# Side-chain substitutions in a minibinder against a PIN domain protein

A cysteine in a Cys-Pro-Ile-Cys loop was the most distinctive residue of the site on the target, a ribonuclease PIN domain-containing protein from Thermoprotei. The site extended from this loop to a set of helices bearing charged and hydrophobic side chains. All structures were modelled, and every statement about binding derives from a computed assessment of the interface rather than from experiment.

Target sequence: MRESLREDNKEIIVLDTAGLFIISSFTAYKNLITVSEAVEEVLDIESKKDLDLVLESGRLIVGKPSQKYVEEIIRKAREMKILEALSETDIKILALAKELSEKGYKVTIVSDDSFIHRVARELNIKTVNVKRRVTGRSLVRTYVCPVCGYKTLKRLEKCPICGSKLKATKQQKDL

Starting binder sequence: MTPEEIAAELERRYPTLESLREGFAAYRAEYEADLEKMDPDSPEFVAKVLHFMAVKRYVKEIFKRLANQ

Predicted complex (target, then binder):
Amino acid sequence: MRESLREDNKEIIVLDTAGLFIISSFTAYKNLITVSEAVEEVLDIESKKDLDLVLESGRLIVGKPSQKYVEEIIRKAREMKILEALSETDIKILALAKELSEKGYKVTIVSDDSFIHRVARELNIKTVNVKRRVTGRSLVRTYVCPVCGYKTLKRLEKCPICGSKLKATKQQKDL
Amino acid sequence: MTPEEIAAELERRYPTLESLREGFAAYRAEYEADLEKMDPDSPEFVAKVLHFMAVKRYVKEIFKRLANQ
Repeated sequence: MRESLREDNKEIIVLDTAGLFIISSFTAYKNLITVSEAVEEVLDIESKKDLDLVLESGRLIVGKPSQKYVEEIIRKAREMKILEALSETDIKILALAKELSEKGYKVTIVSDDSFIHRVARELNIKTVNVKRRVTGRSLVRTYVCPVCGYKTLKRLEKCPICGSKLKATKQQKDL
Repeated sequence: MTPEEIAAELERRYPTLESLREGFAAYRAEYEADLEKMDPDSPEFVAKVLHFMAVKRYVKEIFKRLANQ
């Protein structure tokens, strides 16, 4: 990870699962990073050749946040009373972004998850919506399984994991 | 018990998709109640959060298997 990101003040784009689904929209950017959990979530749903190509070429780096930053995000999310709304992937995305930000990189997280945006705001880390890239500002809806915690941007009637009804959440748009 | 052993025990008690949904919801509620009582600055707090996330991952695989039967 660090060897590929050596330049001071270099801009880094951290992609969550939603960003990976539209990875082709980011191929013009030089410094794309994600976590392995987000890649697994995309590949659990579908084979995705553009994602594979970007990984193979080294344009997308799979990073692993240090445990120190994972713990900081867990504690921060608890203080904000939103820990249970964050998946393990979300926590690792935020931890990776925080770690890189503290190393002096200009970090932007691409996500449509309002809880990621709220935590990033508290950490003074810039976020951008996936839909803003395509359509400008919009109200983003996230669908969450209340039983197993599965999150998706797709409007599905039932959780594909456990079959529970998904619940829509209203996301804040003040980026 | 390890997270894998806990997930296996949940499946043993709740062997159908519908029963596991209810059983895991109860397990999660108990976890959240326990977490509410803990000092968030303690190392035990972070360990419990990470432990639950591991349990959830194993249960997710069980849900997938049951949904494909």

The 69-residue binder faced the target with its second and third helices and the loop between them. Each design introduced one substitution into the best binder so far, termed the template.

## 1. Design A25E

A25E replaced a second-helix alanine that had no steady contact with the target. The variant was predicted to outperform the starting binder and became the template. E25 packed against target V147, while binder R21 reached target C162 and binder R28 hydrogen-bonded to the backbone of target P146. The longer side chain may have helped seat the helix against these loops.

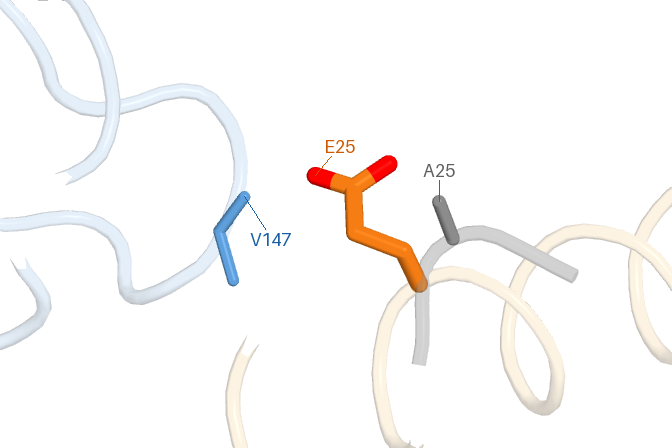
A25E beside target V147, with the old side chain in gray, the new one in orange and the target in blue. Throughout, dashed lines are the polar contacts of just the one model drawn; the text follows the consensus of the predictions, so the two can differ.

## 2. Design V46S

V46S altered a third-helix valine that rested on target E71, I74 and R75. Predicted binding was weaker, and the template was retained. Serine only grazed the same residues, probably because it was too small and polar to cover I74 and the aliphatic stems of its charged neighbours.

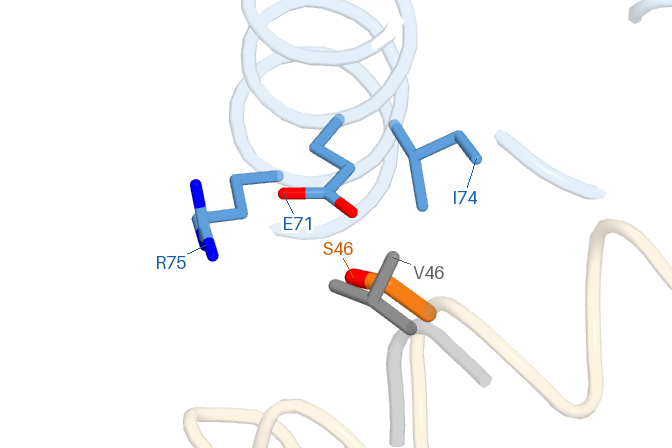
V46S with target E71, I74 and R75.

## 3. Design D41K

D41K reversed the charge of a loop residue that lacked a steady target contact. The model indicated a gain in affinity, and the substitution was carried forward. K41 formed a backbone hydrogen bond with target R75. Since lysine offers arginine no charge attraction, the benefit may have come from a change in how the loop sat.

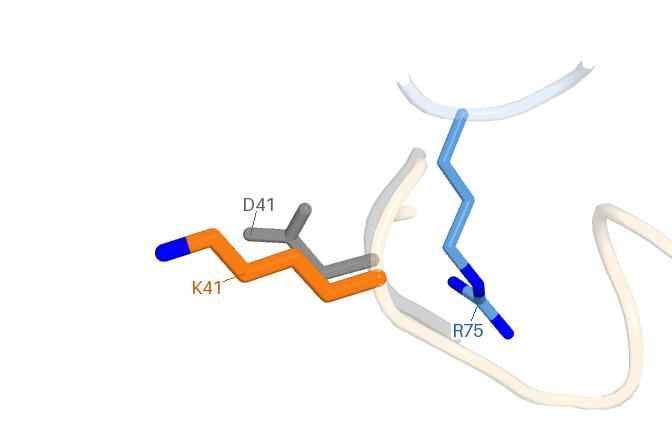
D41K near target R75.

## 4. Design F63L

F63L exchanged a third-helix phenylalanine that lay against target C148, I161 and C162. Computed affinity sank below that of the template, which was kept. Leucine held only C162, and binder E25 left target V147. The broad aromatic ring was apparently better able to bridge the two cysteine-bearing loops.

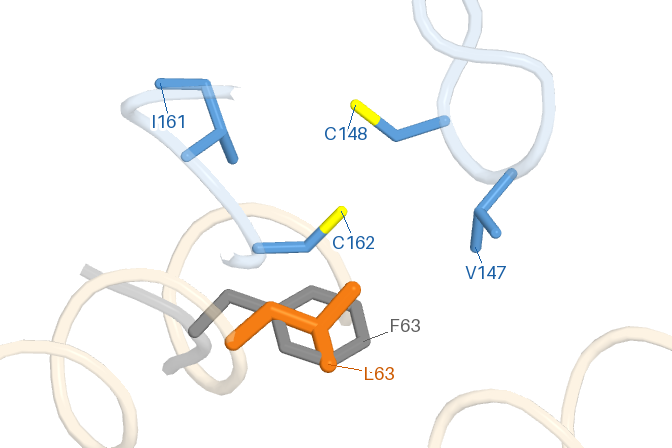
F63L among target V147, C148, I161 and C162.

## 5. Design R21H

R21H replaced a second-helix arginine that packed on target C162 and S164 and hydrogen-bonded to the C162 backbone. The mutant was expected to bind less avidly and was set aside. Histidine touched target V147 and S164 but lost the hydrogen bond, which probably required the reach of arginine.

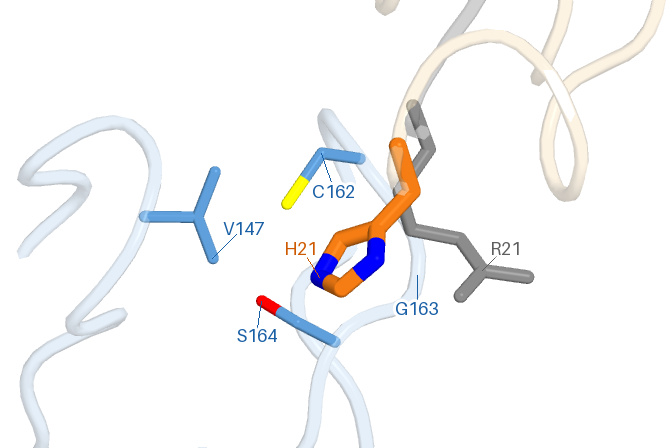
R21H with target V147, C162, G163 and S164.

## 6. Design K41R

K41R exchanged the loop lysine whose backbone bonded to target R75. The modelled complex remained about as stable as before, so the template kept lysine. Arginine made the same bond, consistent with a main-chain interaction that either basic residue could support.

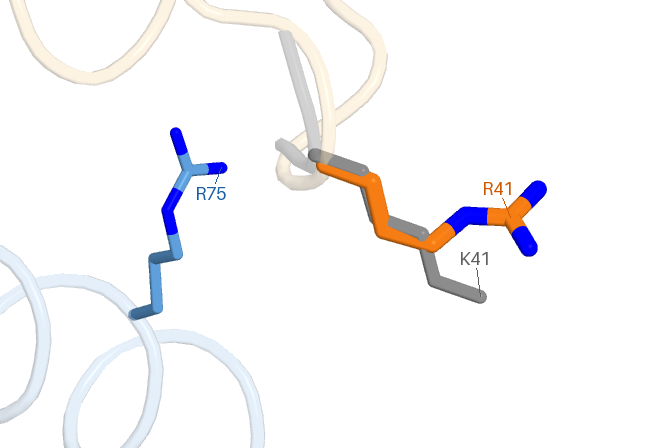
K41R near target R75.

## 7. Design K64S

K64S removed a third-helix lysine that packed against target D44 and formed a salt bridge with it. This design underperformed the template in predicted binding and was dropped. Serine merely brushed target I161, and the loss of the ion pair was the likely cause.

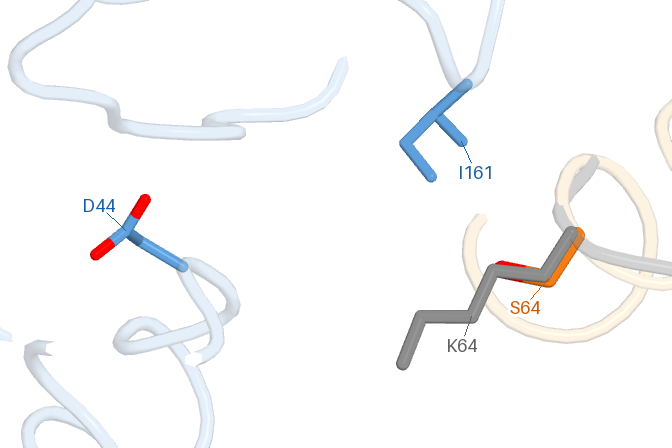
K64S with target D44 and I161.

## 8. Design L35R

L35R changed a second-helix leucine in marginal contact with target R78 and L83. The variant was predicted to bind far less strongly and was discarded. No reliable pose emerged, leaving the cause uncertain. Arginine may have been repelled by target R78, or leucine may have been needed for the binder's own packing.

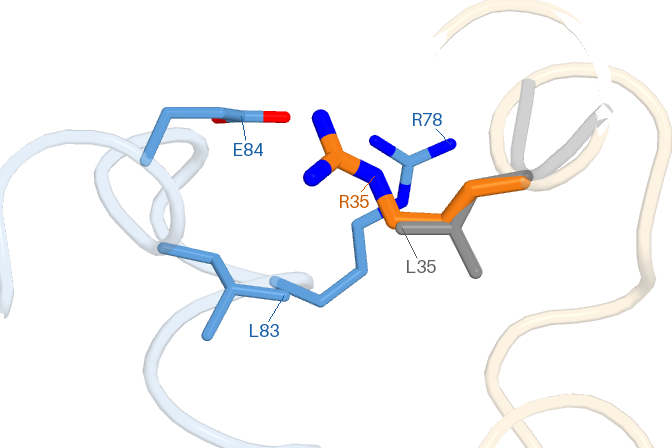
L35R superimposed on the template's pose, with target R78, L83 and E84.

## 9. Design K56H

K56H replaced a third-helix lysine that leaned on target C148. Computed affinity was roughly at parity with the template, which stayed unchanged. Histidine hydrogen-bonded to the backbone of target V147, and binder K60 took up the C148 contact. These gains were perhaps offset by the loss of the binder E36 salt bridge to target R78 and of binder F63 packing on target I161.

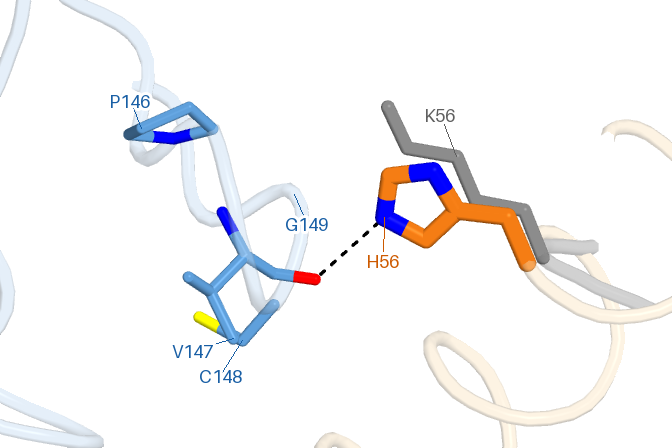
K56H beside target P146, V147, C148 and G149.

## 10. Design P40A

P40A altered a loop proline that packed on target R78 and made a backbone hydrogen bond with target R75. Predicted affinity rose, and this design became the template. Alanine kept the R75 bond, and the backbone of binder M38 gained one to R78, although binder E36 lost its salt bridge there. Removing the proline ring may have let the loop settle more favourably against the arginines.

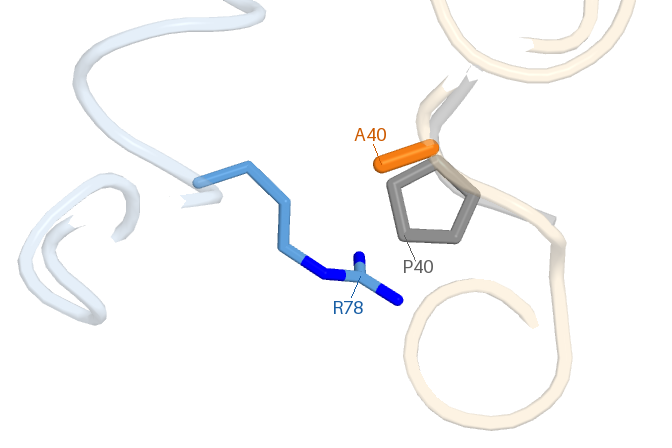
P40A next to target R78.

## 11. Design L50P

L50P substituted a leucine within the third helix that contacted target I74. The mutant was expected to bind much less avidly and was not adopted. The complex could not be modelled with confidence. Proline lacks the amide hydrogen needed for helical bonding and probably distorted this interface helix.

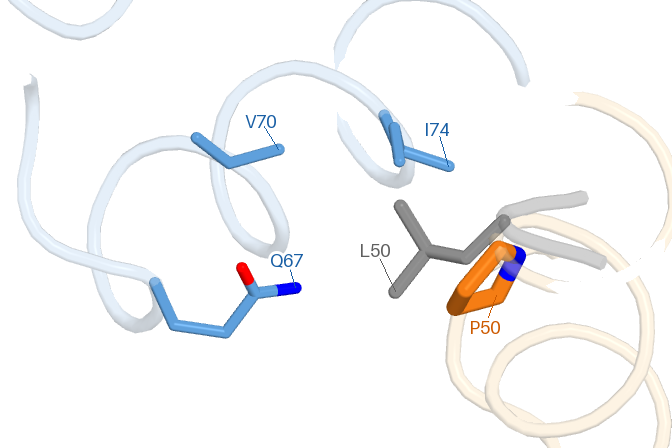
L50P overlaid on the template's pose, with target Q67, V70 and I74.

## 12. Design F63I

F63I returned to the phenylalanine spanning target C148, I161 and C162. The modelled complex weakened, and phenylalanine was retained. Isoleucine kept only C148, and binder R21, E25 and R28 each lost contact with part of the target loops, despite new packing elsewhere on target L175. As with leucine, a smaller aliphatic group seemed unable to replace the ring.

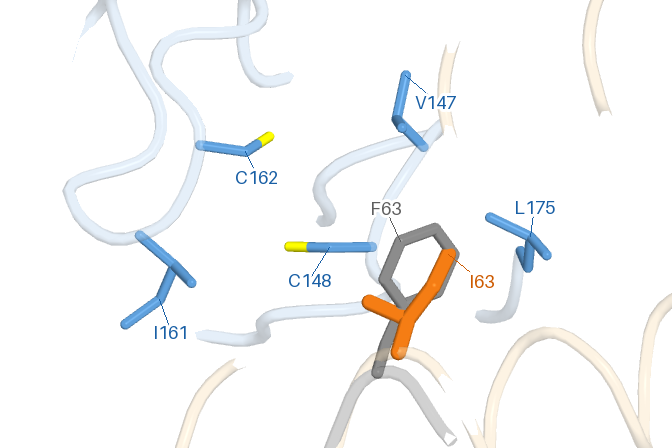
F63I with target V147, C148, I161, C162 and L175.

## 13. Design M53W

M53W enlarged a third-helix methionine that packed on target E88 and I91. The variant was predicted to outperform the template and replaced it. Tryptophan kept both contacts and extended to target V70 and I74. The indole probably covered this hydrophobic patch more fully, outweighing losses that included binder L50 packing on I74 and the binder K41 bond to target R75.

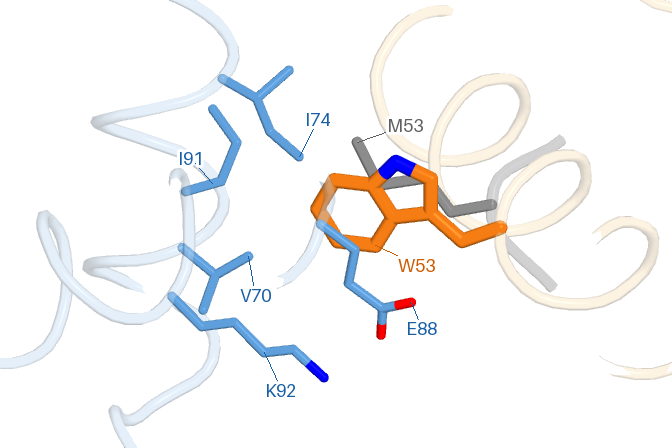
M53W among target V70, I74, E88, I91 and K92.

## 14. Design R21D

R21D replaced the arginine that now lay along target V147, C162, G163 and S164 and bonded to the C162 backbone. Binding was computed to be weaker, so the template stood. Aspartate scarcely reached V147 and S164, and binder E25 and F63 also lost packing. Together with the histidine result, this suggested a need for a long hydrogen-bond donor.

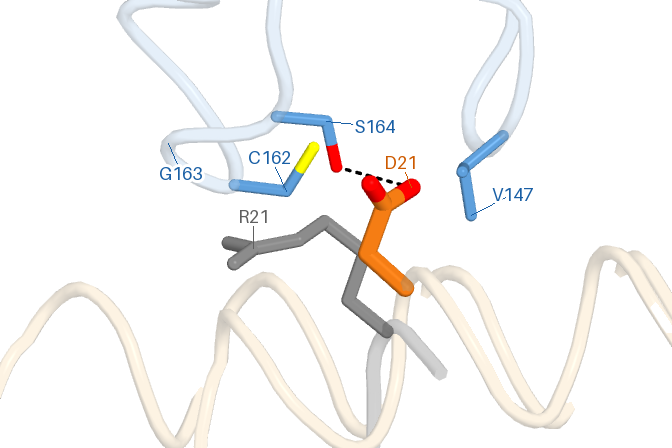
R21D with target V147, C162, G163 and S164.

## 15. Design V49Y

V49Y placed tyrosine at a third-helix valine that touched target I74. The model showed a large loss in affinity, and the substitution was rejected. Tyrosine contacted both I74 and target L83, but binder A40 and S42 lost their backbone bonds to target R75. The bulky ring may have wedged the binder's loop away from the target.

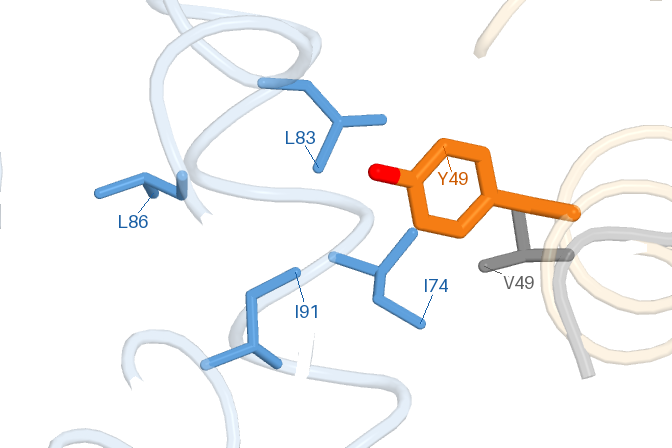
V49Y with target I74, L83, L86 and I91.

## 16. Design R57D

R57D reversed the charge of a third-helix arginine that formed salt bridges with target E40 and E88, while lying near target K92. Predicted affinity fell far below that of the template, which was kept. Aspartate lost both bridges and sat close to E88, so attraction had probably turned into repulsion.

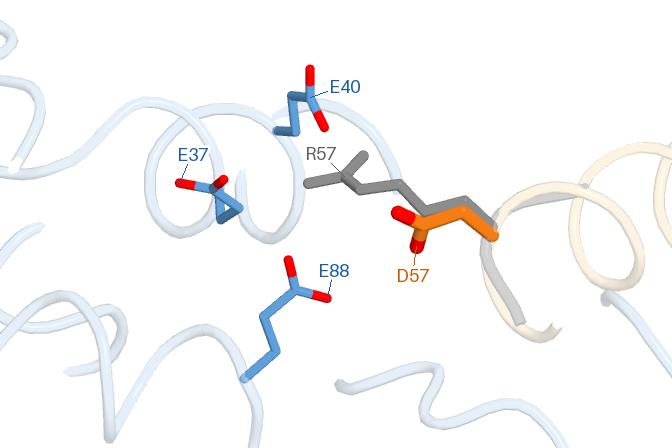
R57D with target E37, E40 and E88.

## The final design and the preferences of the site

The best design combined A25E, P40A, D41K and M53W. It was predicted to bind far better than the starting binder, with a confidently modelled interface.

Final binder sequence: MTPEEIAAELERRYPTLESLREGFEAYRAEYEADLEKMDAKSPEFVAKVLHFWAVKRYVKEIFKRLANQ

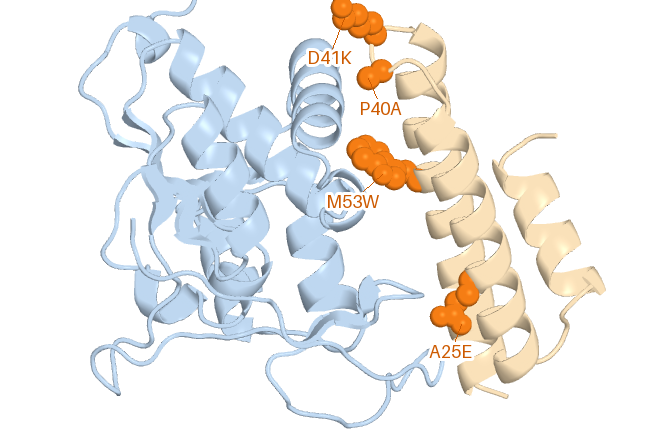
The final complex, with the target in pale blue, the binder in pale orange and side chains differing from the start as orange spheres.

At the target's cysteine-bearing loops, the predictions favoured an aromatic ring at binder position 63, a long donor such as arginine at 21, and glutamate over alanine at 25. On the target's helical patch around V70, I74 and I91, they favoured tryptophan at binder position 53, with compact hydrophobic valines at 46 and 49.

The target's acidic residues were best met by positive charge, with binder R57 facing E40 and E88 and binder K64 facing D44. Target R75 and R78 were engaged largely through the binder's backbone, where alanine was preferred to proline at 40 and either lysine or arginine served at 41. Binder position 56 accepted lysine or histidine.

The predictions argued against smaller side chains at binder positions 21, 46, 63 and 64, and most strongly against arginine at 35, a bulky ring at 49, proline at 50 and negative charge at 57.